# Designing an antibody Fv against a ferredoxin subunit

The target is an Actinomycetes ferredoxin subunit of nitrite reductase or a ring-hydroxylating dioxygenase.

Target sequence: MTVSTGRTSPVVVGRSDDVAEGGRYVVAVRDDLHIGVFRFRGALYAYENTCPHQGGPVCQGRLVDGVTERLDELRNSLGLAFDDDDPHLVCPWHGFEFRLTTGEHPGSSRFRLRAFDVSEHEGEISVHI

Starting heavy and light chains, each numbered sequentially: VH: QVQLQESGPGLVKPSETLSLTCTVSGFSISGMKIHWVRQAPGKGLEWLGVIDDDGDADYNTPFTSRLTISVDTSKNQFSLKLSSVTAADTAVYYCARFRIDEPPHWGQGTLVTVSS VL: EIVLTQSPDFQSVTPKEKVTITCRASQSVFSYLHWYQQKPDQSPKLLIKHATTLHSGIPSRFSGSGSGTDFTLTINSLEAEDAATYYCQQLLELPLTFGQGTKLEIK

In silico complex, binder last:
Amino acid sequence: MTVSTGRTSPVVVGRSDDVAEGGRYVVAVRDDLHIGVFRFRGALYAYENTCPHQGGPVCQGRLVDGVTERLDELRNSLGLAFDDDDPHLVCPWHGFEFRLTTGEHPGSSRFRLRAFDVSEHEGEISVHI
Amino acid sequence: QVQLQESGPGLVKPSETLSLTCTVSGFSISGMKIHWVRQAPGKGLEWLGVIDDDGDADYNTPFTSRLTISVDTSKNQFSLKLSSVTAADTAVYYCARFRIDEPPHWGQGTLVTVSS
Amino acid sequence: EIVLTQSPDFQSVTPKEKVTITCRASQSVFSYLHWYQQKPDQSPKLLIKHATTLHSGIPSRFSGSGSGTDFTLTINSLEAEDAATYYCQQLLELPLTFGQGTKLEIK
Repeated sequence: MTVSTGRTSPVVVGRSDDVAEGGRYVVAVRDDLHIGVFRFRGALYAYENTCPHQGGPVCQGRLVDGVTERLDELRNSLGLAFDDDDPHLVCPWHGFEFRLTTGEHPGSSRFRLRAFDVSEHEGEISVHI
Repeated sequence: QVQLQESGPGLVKPSETLSLTCTVSGFSISGMKIHWVRQAPGKGLEWLGVIDDDGDADYNTPFTSRLTISVDTSKNQFSLKLSSVTAADTAVYYCARFRIDEPPHWGQGTLVTVSS
Repeated sequence: EIVLTQSPDFQSVTPKEKVTITCRASQSVFSYLHWYQQKPDQSPKLLIKHATTLHSGIPSRFSGSGSGTDFTLTINSLEAEDAATYYCQQLLELPLTFGQGTKLEIK
């Protein structure tokens, strides 16, 4: 089942040049709604700038590579692996991490960033609210 | 609308434990995060810590050994305990809700005096 | 920890005059800074949110400007009721921090 955006209206939030690859652009769409727009591997991602954990400005957080523990067949640790295809956004208030590409916290589905559909047309970036 | 009200004893003896509650009314505390801030007489505002409704707390570094913040969801209350108090802990204590997507809400504050 | 330094600490001002108060952050807080007014025996009252946005119900003589590290609160035509202490607060990261305060008195 695809998520429908037919009941939302696009709001122009910036231009394509405002969000470079690996970069972000945080904008107030209205007084009570700030949105961060990220470009990663050519794709755009848009999230509400309010961390679901404690309400801090999550979209101003650092991006870090996802980390996994490699195991052998006996489940002994072979060390950590960093995955630059899986960047995590780290909230500056409490350090909660969210996958940039999905908005989900890796440790629990209980915490997820509020995501918005984002489009890019003729050099303009729009977020569907 | 959210209302926050601090309560507790106004006088605490040195070396004892200061205990306060923050009662939330007009709103369920499910999903709520409460910050604690204090202000010594004639001084500025000092952030003490924050707690969510699951009891997950963060403390300002100078207070990590003496401060406990807790929650009782059945009573719609958050609590603060500060152990081994001295006169330096005399202050008005506030509970507050801070989120970047909302105007802050402050309680009225309650004065706690540490004196023999 | 982000340190906020206000200036001046104290100012005695004639009614109807323009007052400016500054807040300097030790590192960028972008626009995540609030301004409060506090009168004796009261909790802080929000004036300006996110550096520049006038809070609902606050008189238009108050305004905020700046971003990054340098912020200014302006009172364009001081009223007697504006005698109070003013604080800035950053909300970028924990611990949340406040400026040391600026006390305004009326001459």

All structures and outcomes here are computed predictions, untested by experiment.

## Around target Trp93 and His94

Heavy Asp58, in CDR-H2, rests against target His94 and hydrogen-bonds to it. What is the predicted binding outcome of heavy D58N?

No meaningful shift, so the starting design remains the parent, on which the next candidate is built. Asn58 only grazes target His94, suggesting that the original hydrogen bond contributes little.

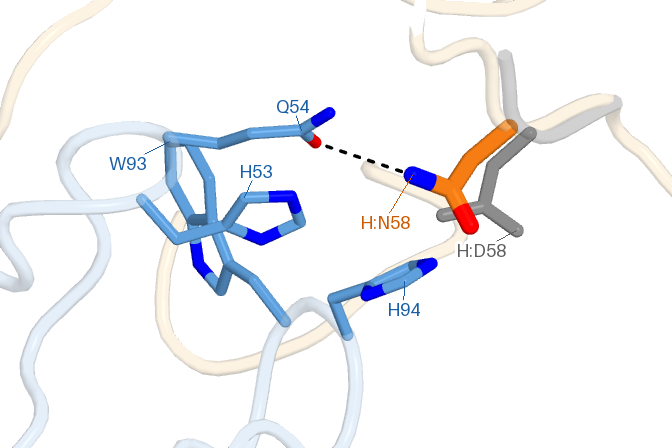
Heavy D58N, with the old side chain in gray, the new one in orange, and target His53, Gln54, Trp93 and His94 in blue. These views use one predicted model apiece and draw its polar contacts as dashes; a bond that most other predictions lack is treated as absent in the text.

Light Leu96, in CDR-L3, lies against target Trp93. Is light L96Y predicted to bind better than the parent?

No, it is a large step backward and is dropped. The candidate cannot be placed reliably on the target, so its contacts are unknown. Tyrosine's hydroxyl may be hard to accommodate in this nonpolar spot.

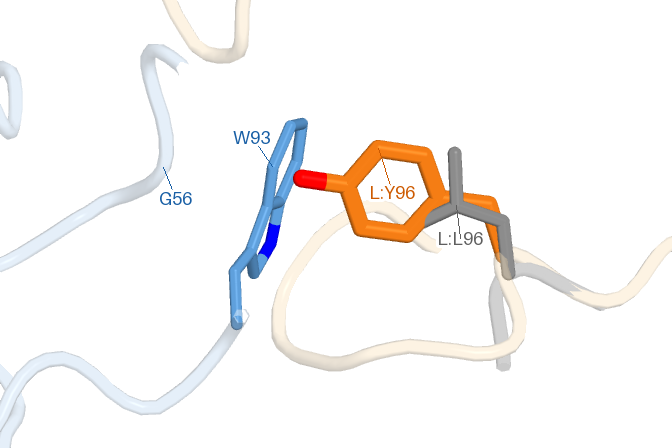
Light L96Y laid onto the parent's pose, beside target Gly56 and Trp93.

Light L96F replaces the same leucine beside target Trp93. Would this candidate be expected to lose grip?

No, its modelled grip stays about the same, and the parent is kept. Phe96 still meets target Trp93, while heavy His35 loses touch with that residue. Since phenylalanine is tyrosine without the hydroxyl, that group probably explains the previous loss.

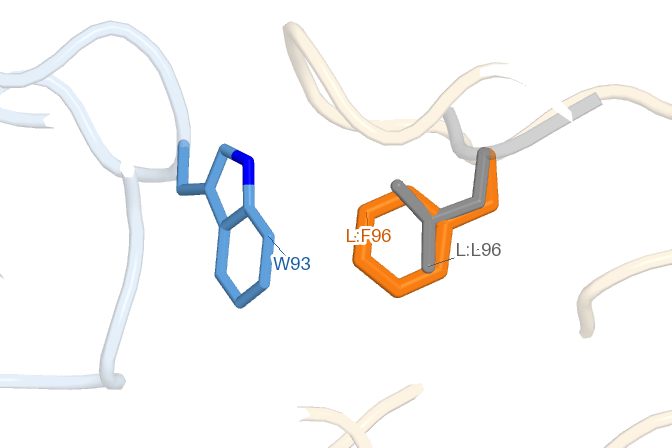
Light L96F beside target Trp93.

Heavy Val50, in CDR-H2, touches target Gln54, and light Glu93, in CDR-L3, touches target Pro92. Is predicted binding lost with heavy V50G + light E93T?

No, it is preserved, though neither swap is carried forward. Gly50 makes no lasting contact, while Thr93 still reaches target Pro92. Neither the valine's bulk nor the glutamate's charge appears essential, at least in this pairing.

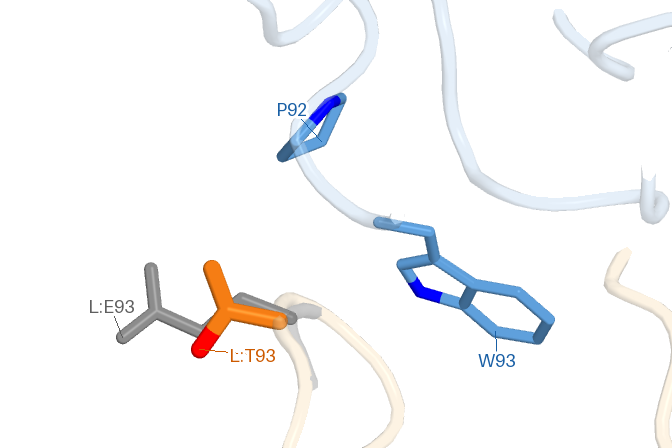
Light E93T beside target Pro92 and Trp93.

## The target's acidic patch

Heavy Asp101, in CDR-H3, touches target Thr50 and sits near the like-charged target Glu48. Light Thr53, in CDR-L2, brushes target Asp31. Does heavy D101Y + light T53H make the binder less effective?

No, it is predicted to be equally effective, and the parent stays. Tyr101 leans on target His34 and hydrogen-bonds to target Asn49, while light His53 scarcely reaches target Asp31. Losses elsewhere, including heavy Arg99's contact with target Gly55, may offset any relief from charge repulsion.

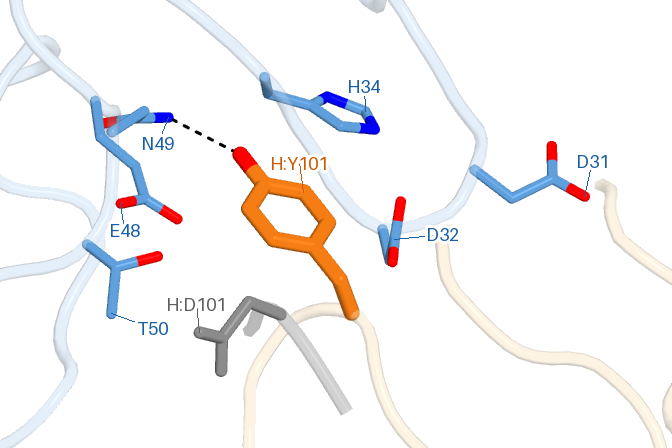
Heavy D101Y among target Asp31, Asp32, His34, Glu48, Asn49 and Thr50.

## Along CDR-L3

Light Leu92 contacts target Gln60, and its backbone hydrogen-bonds to target Trp93. Where does light L92F stand relative to the parent in predicted binding?

Level with it, so leucine stays. Phe92 rests on target Pro92 instead and keeps the backbone bond. That bond needs no particular side chain, which may explain the tolerance.

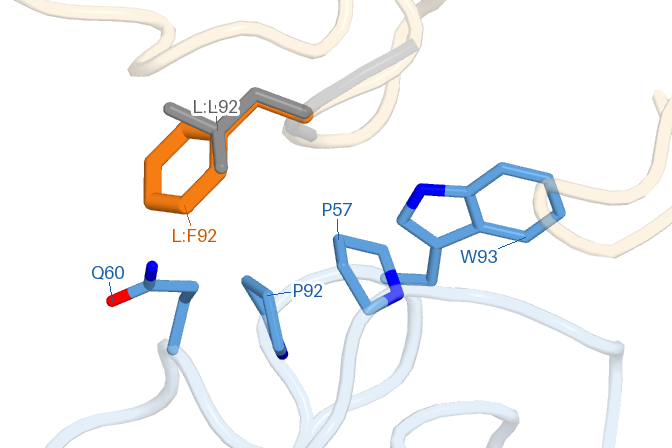
Light L92F with target Pro57, Gln60, Pro92 and Trp93.

Heavy Val50 and light Glu93 contact target Gln54 and Pro92, respectively. What is the computed binding outcome of heavy V50A + light E93D?

A reduction, and the pair is discarded. No dependable arrangement of the complex emerges. Because heavy position 50 tolerates glycine in the earlier pairing, suspicion falls on the aspartate, which holds its charge closer to the backbone than glutamate does. Neither swap is tested alone, however.

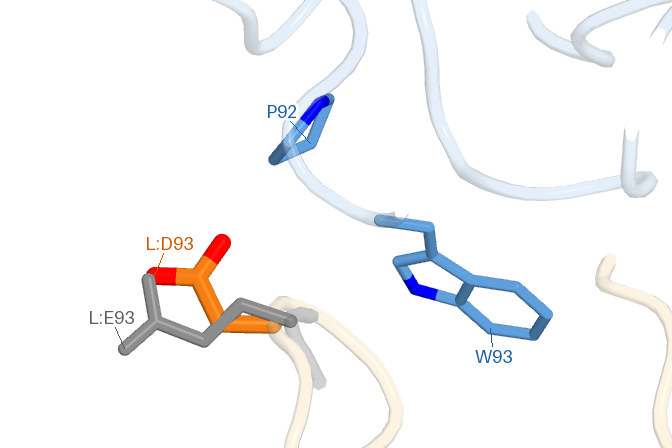
Light E93D beside target Pro92 and Trp93.

Light Leu91 and Leu94 both press against target Trp93, and Leu91 also hydrogen-bonds to it through the backbone. Is light L91D + L94N an improvement over the parent?

No, predicted binding falls sharply, and both leucines are retained. The candidate's position on the target is uncertain. Putting charged and polar groups around a tryptophan ring plausibly spoils a hydrophobic cluster, though each swap's share is unknown.

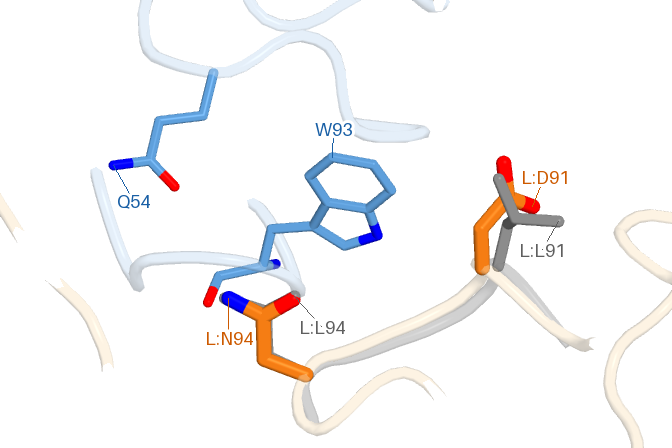
Light L91D + L94N laid onto the parent's pose, with target Gln54 and Trp93.

Light L94W changes just one of those leucines touching target Trp93. Would this candidate lose grip?

Yes, its grip is expected to loosen, so the parent stands. There is no trustworthy pose to inspect, but tryptophan's double ring may be too large for the space.

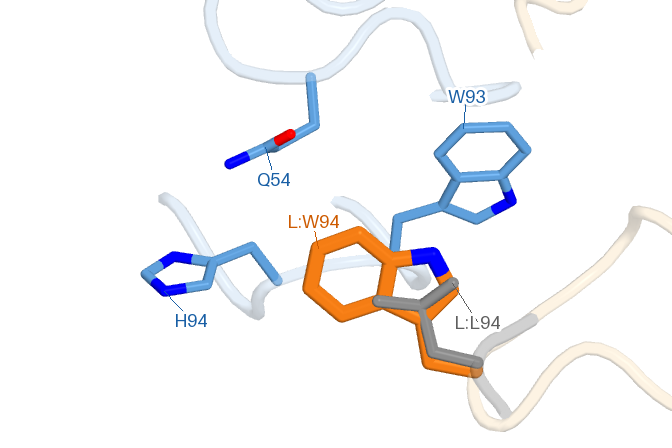
Light L94W with target Gln54, Trp93 and His94.

## Around the target loop from Asn49 to Pro57

Heavy Lys33, in CDR-H1, lies against target His53 and Gln54 and hydrogen-bonds to the His53 backbone. Is binding lost with heavy K33S?

No, a large gain is predicted, and this candidate becomes the parent. Ser33 touches only target Gln54, while heavy Asp53 gains a salt bridge to target Arg110. Fitting a long, positively charged lysine into the interface may cost more than its contacts repay.

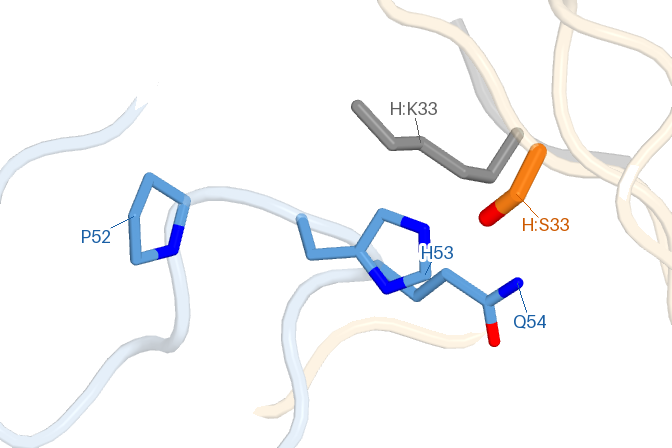
Heavy K33S beside target Pro52, His53 and Gln54.

In this parent, heavy Ile100 of CDR-H3 touches target Asn49, Thr50, Gly56 and Pro57, and shares a backbone-to-backbone hydrogen bond with target Gly55. Light Leu94 meets target Trp93. Does heavy I100N + light L94F make the binder less effective?

No, it is predicted to be more effective, and both swaps pass into the new parent. Asn100 keeps the bond to target Gly55 and the contact with Pro57, and adds a hydrogen bond to the target's Asn49 backbone. Phe94 sits against target Trp93, which heavy His35 no longer touches. An amide suits exposed backbone, and a single aromatic ring suits a neighboring tryptophan, so either swap or both could be responsible.

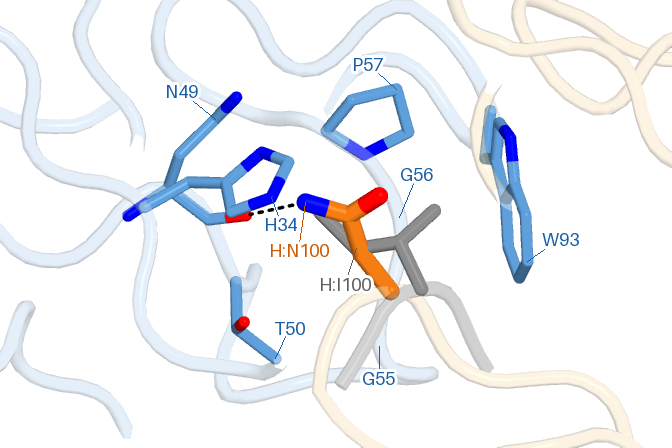
Heavy I100N with nearby target residues, including Asn49, Thr50, Gly55, Gly56 and Pro57.

Heavy Val50 contacts target Gln54, while heavy Pro103, in CDR-H3, just skims target Asp32. Where does heavy V50Q + P103R stand in modelled binding?

Far behind the parent, which is kept. Gln50 hydrogen-bonds to target His94, heavy Asp58 loses its contact there, and Arg103 finds no steady partner. Heavy Ser33 and Asp52 gain interactions with target Gln54, so the contacts do not readily explain the drop. Burying a polar glutamine or losing proline's stiffening of the loop could each contribute.

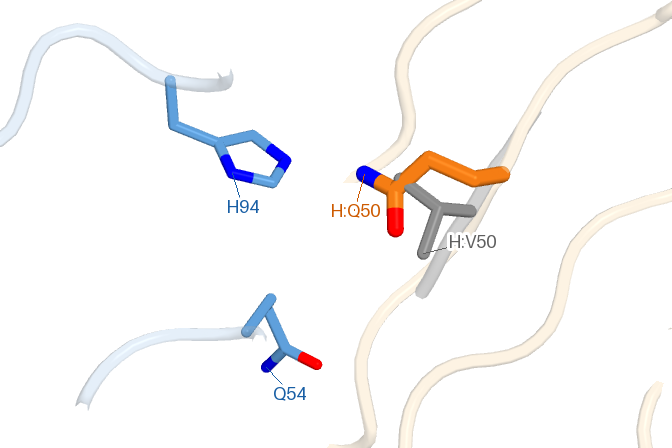
Heavy V50Q beside target Gln54 and His94.

## CDR-H2, CDR-L1 and CDR-H1

Heavy Asp58 rests on target His94, and light Phe30, in CDR-L1, on target Gln60. What is the predicted binding outcome of heavy D58K + light F30S?

A reduction, so neither swap is adopted. Lys58 still touches target His94, but Ser30 hardly reaches target Gln60. The cause could be the lost aromatic contact, the reversed charge or both.

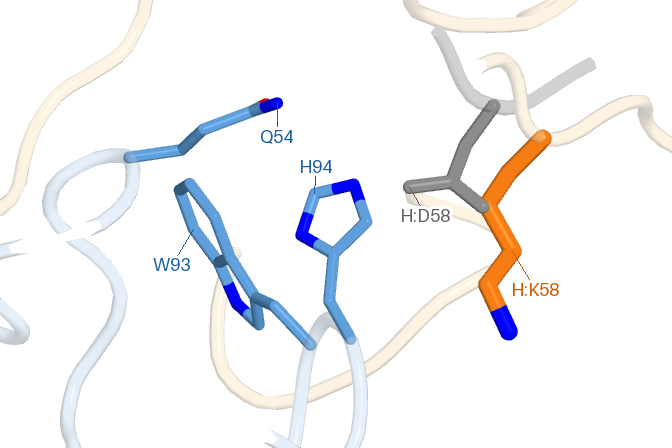
Heavy D58K with target Gln54, Trp93 and His94.

Heavy Ser33 now makes only glancing contact with target Gln54. Is heavy S33K an improvement over the parent?

No, it is a large step backward in predicted binding, and serine stays. Lys33 recovers its contacts with target His53 and Gln54, including the bond to the His53 backbone. The comparison now favors serine in two backgrounds, supporting the idea that lysine's size or charge outweighs those contacts.

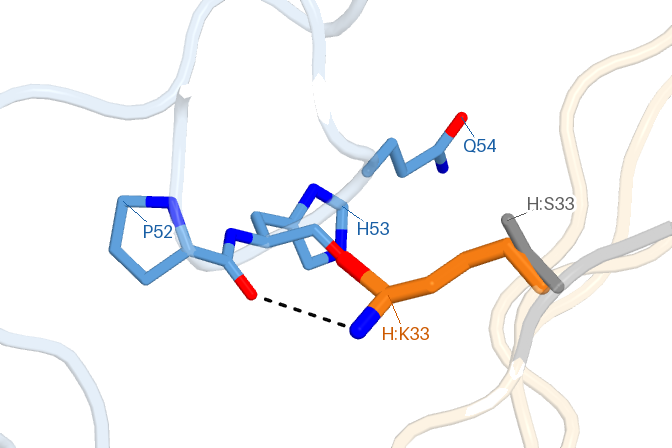
Heavy S33K beside target Pro52, His53 and Gln54.

## The whole interface

The best design carries heavy K33S + heavy I100N + light L94F. It is predicted to bind far better than the starting design, with moderate confidence in the modelled interface.

Final sequence: VH: QVQLQESGPGLVKPSETLSLTCTVSGFSISGMSIHWVRQAPGKGLEWLGVIDDDGDADYNTPFTSRLTISVDTSKNQFSLKLSSVTAADTAVYYCARFRNDEPPHWGQGTLVTVSS VL: EIVLTQSPDFQSVTPKEKVTITCRASQSVFSYLHWYQQKPDQSPKLLIKHATTLHSGIPSRFSGSGSGTDFTLTINSLEAEDAATYYCQQLLEFPLTFGQGTKLEIK

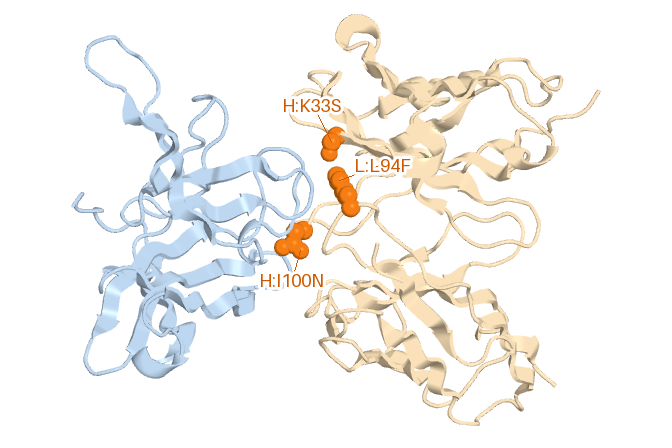
The final complex, with the target in pale blue, the binder in pale orange, and side chains that differ from the start as orange spheres.

Along the target loop from Asn49 to Pro57, the predictions most clearly favor small, uncharged serine over lysine at heavy 33. They also favor asparagine at heavy 100, bonding to the target backbone, although its benefit is seen only together with phenylalanine at light 94.

Around target Trp93, they favor a hydrophobic CDR-L3: leucine at light 91, phenylalanine at 94, and leucine or phenylalanine at 92 and 96, with backbone hydrogen bonds from 91 and 92. Light Phe30 and Tyr32 cover target Gln60, while salt bridges join heavy Asp54 to target Arg110 and light Lys49 to target Asp31 and Asp32. The individual value of those flanking contacts is untested.

Besides lysine at heavy 33, the predictions argue against tyrosine at light 96 and tryptophan at light 94. As pairs, they disfavor light L91D + L94N, heavy V50Q + P103R, heavy V50A + light E93D, and heavy D58K + light F30S. Overall, they favor side chains whose size and polarity suit the site over those that simply add contacts.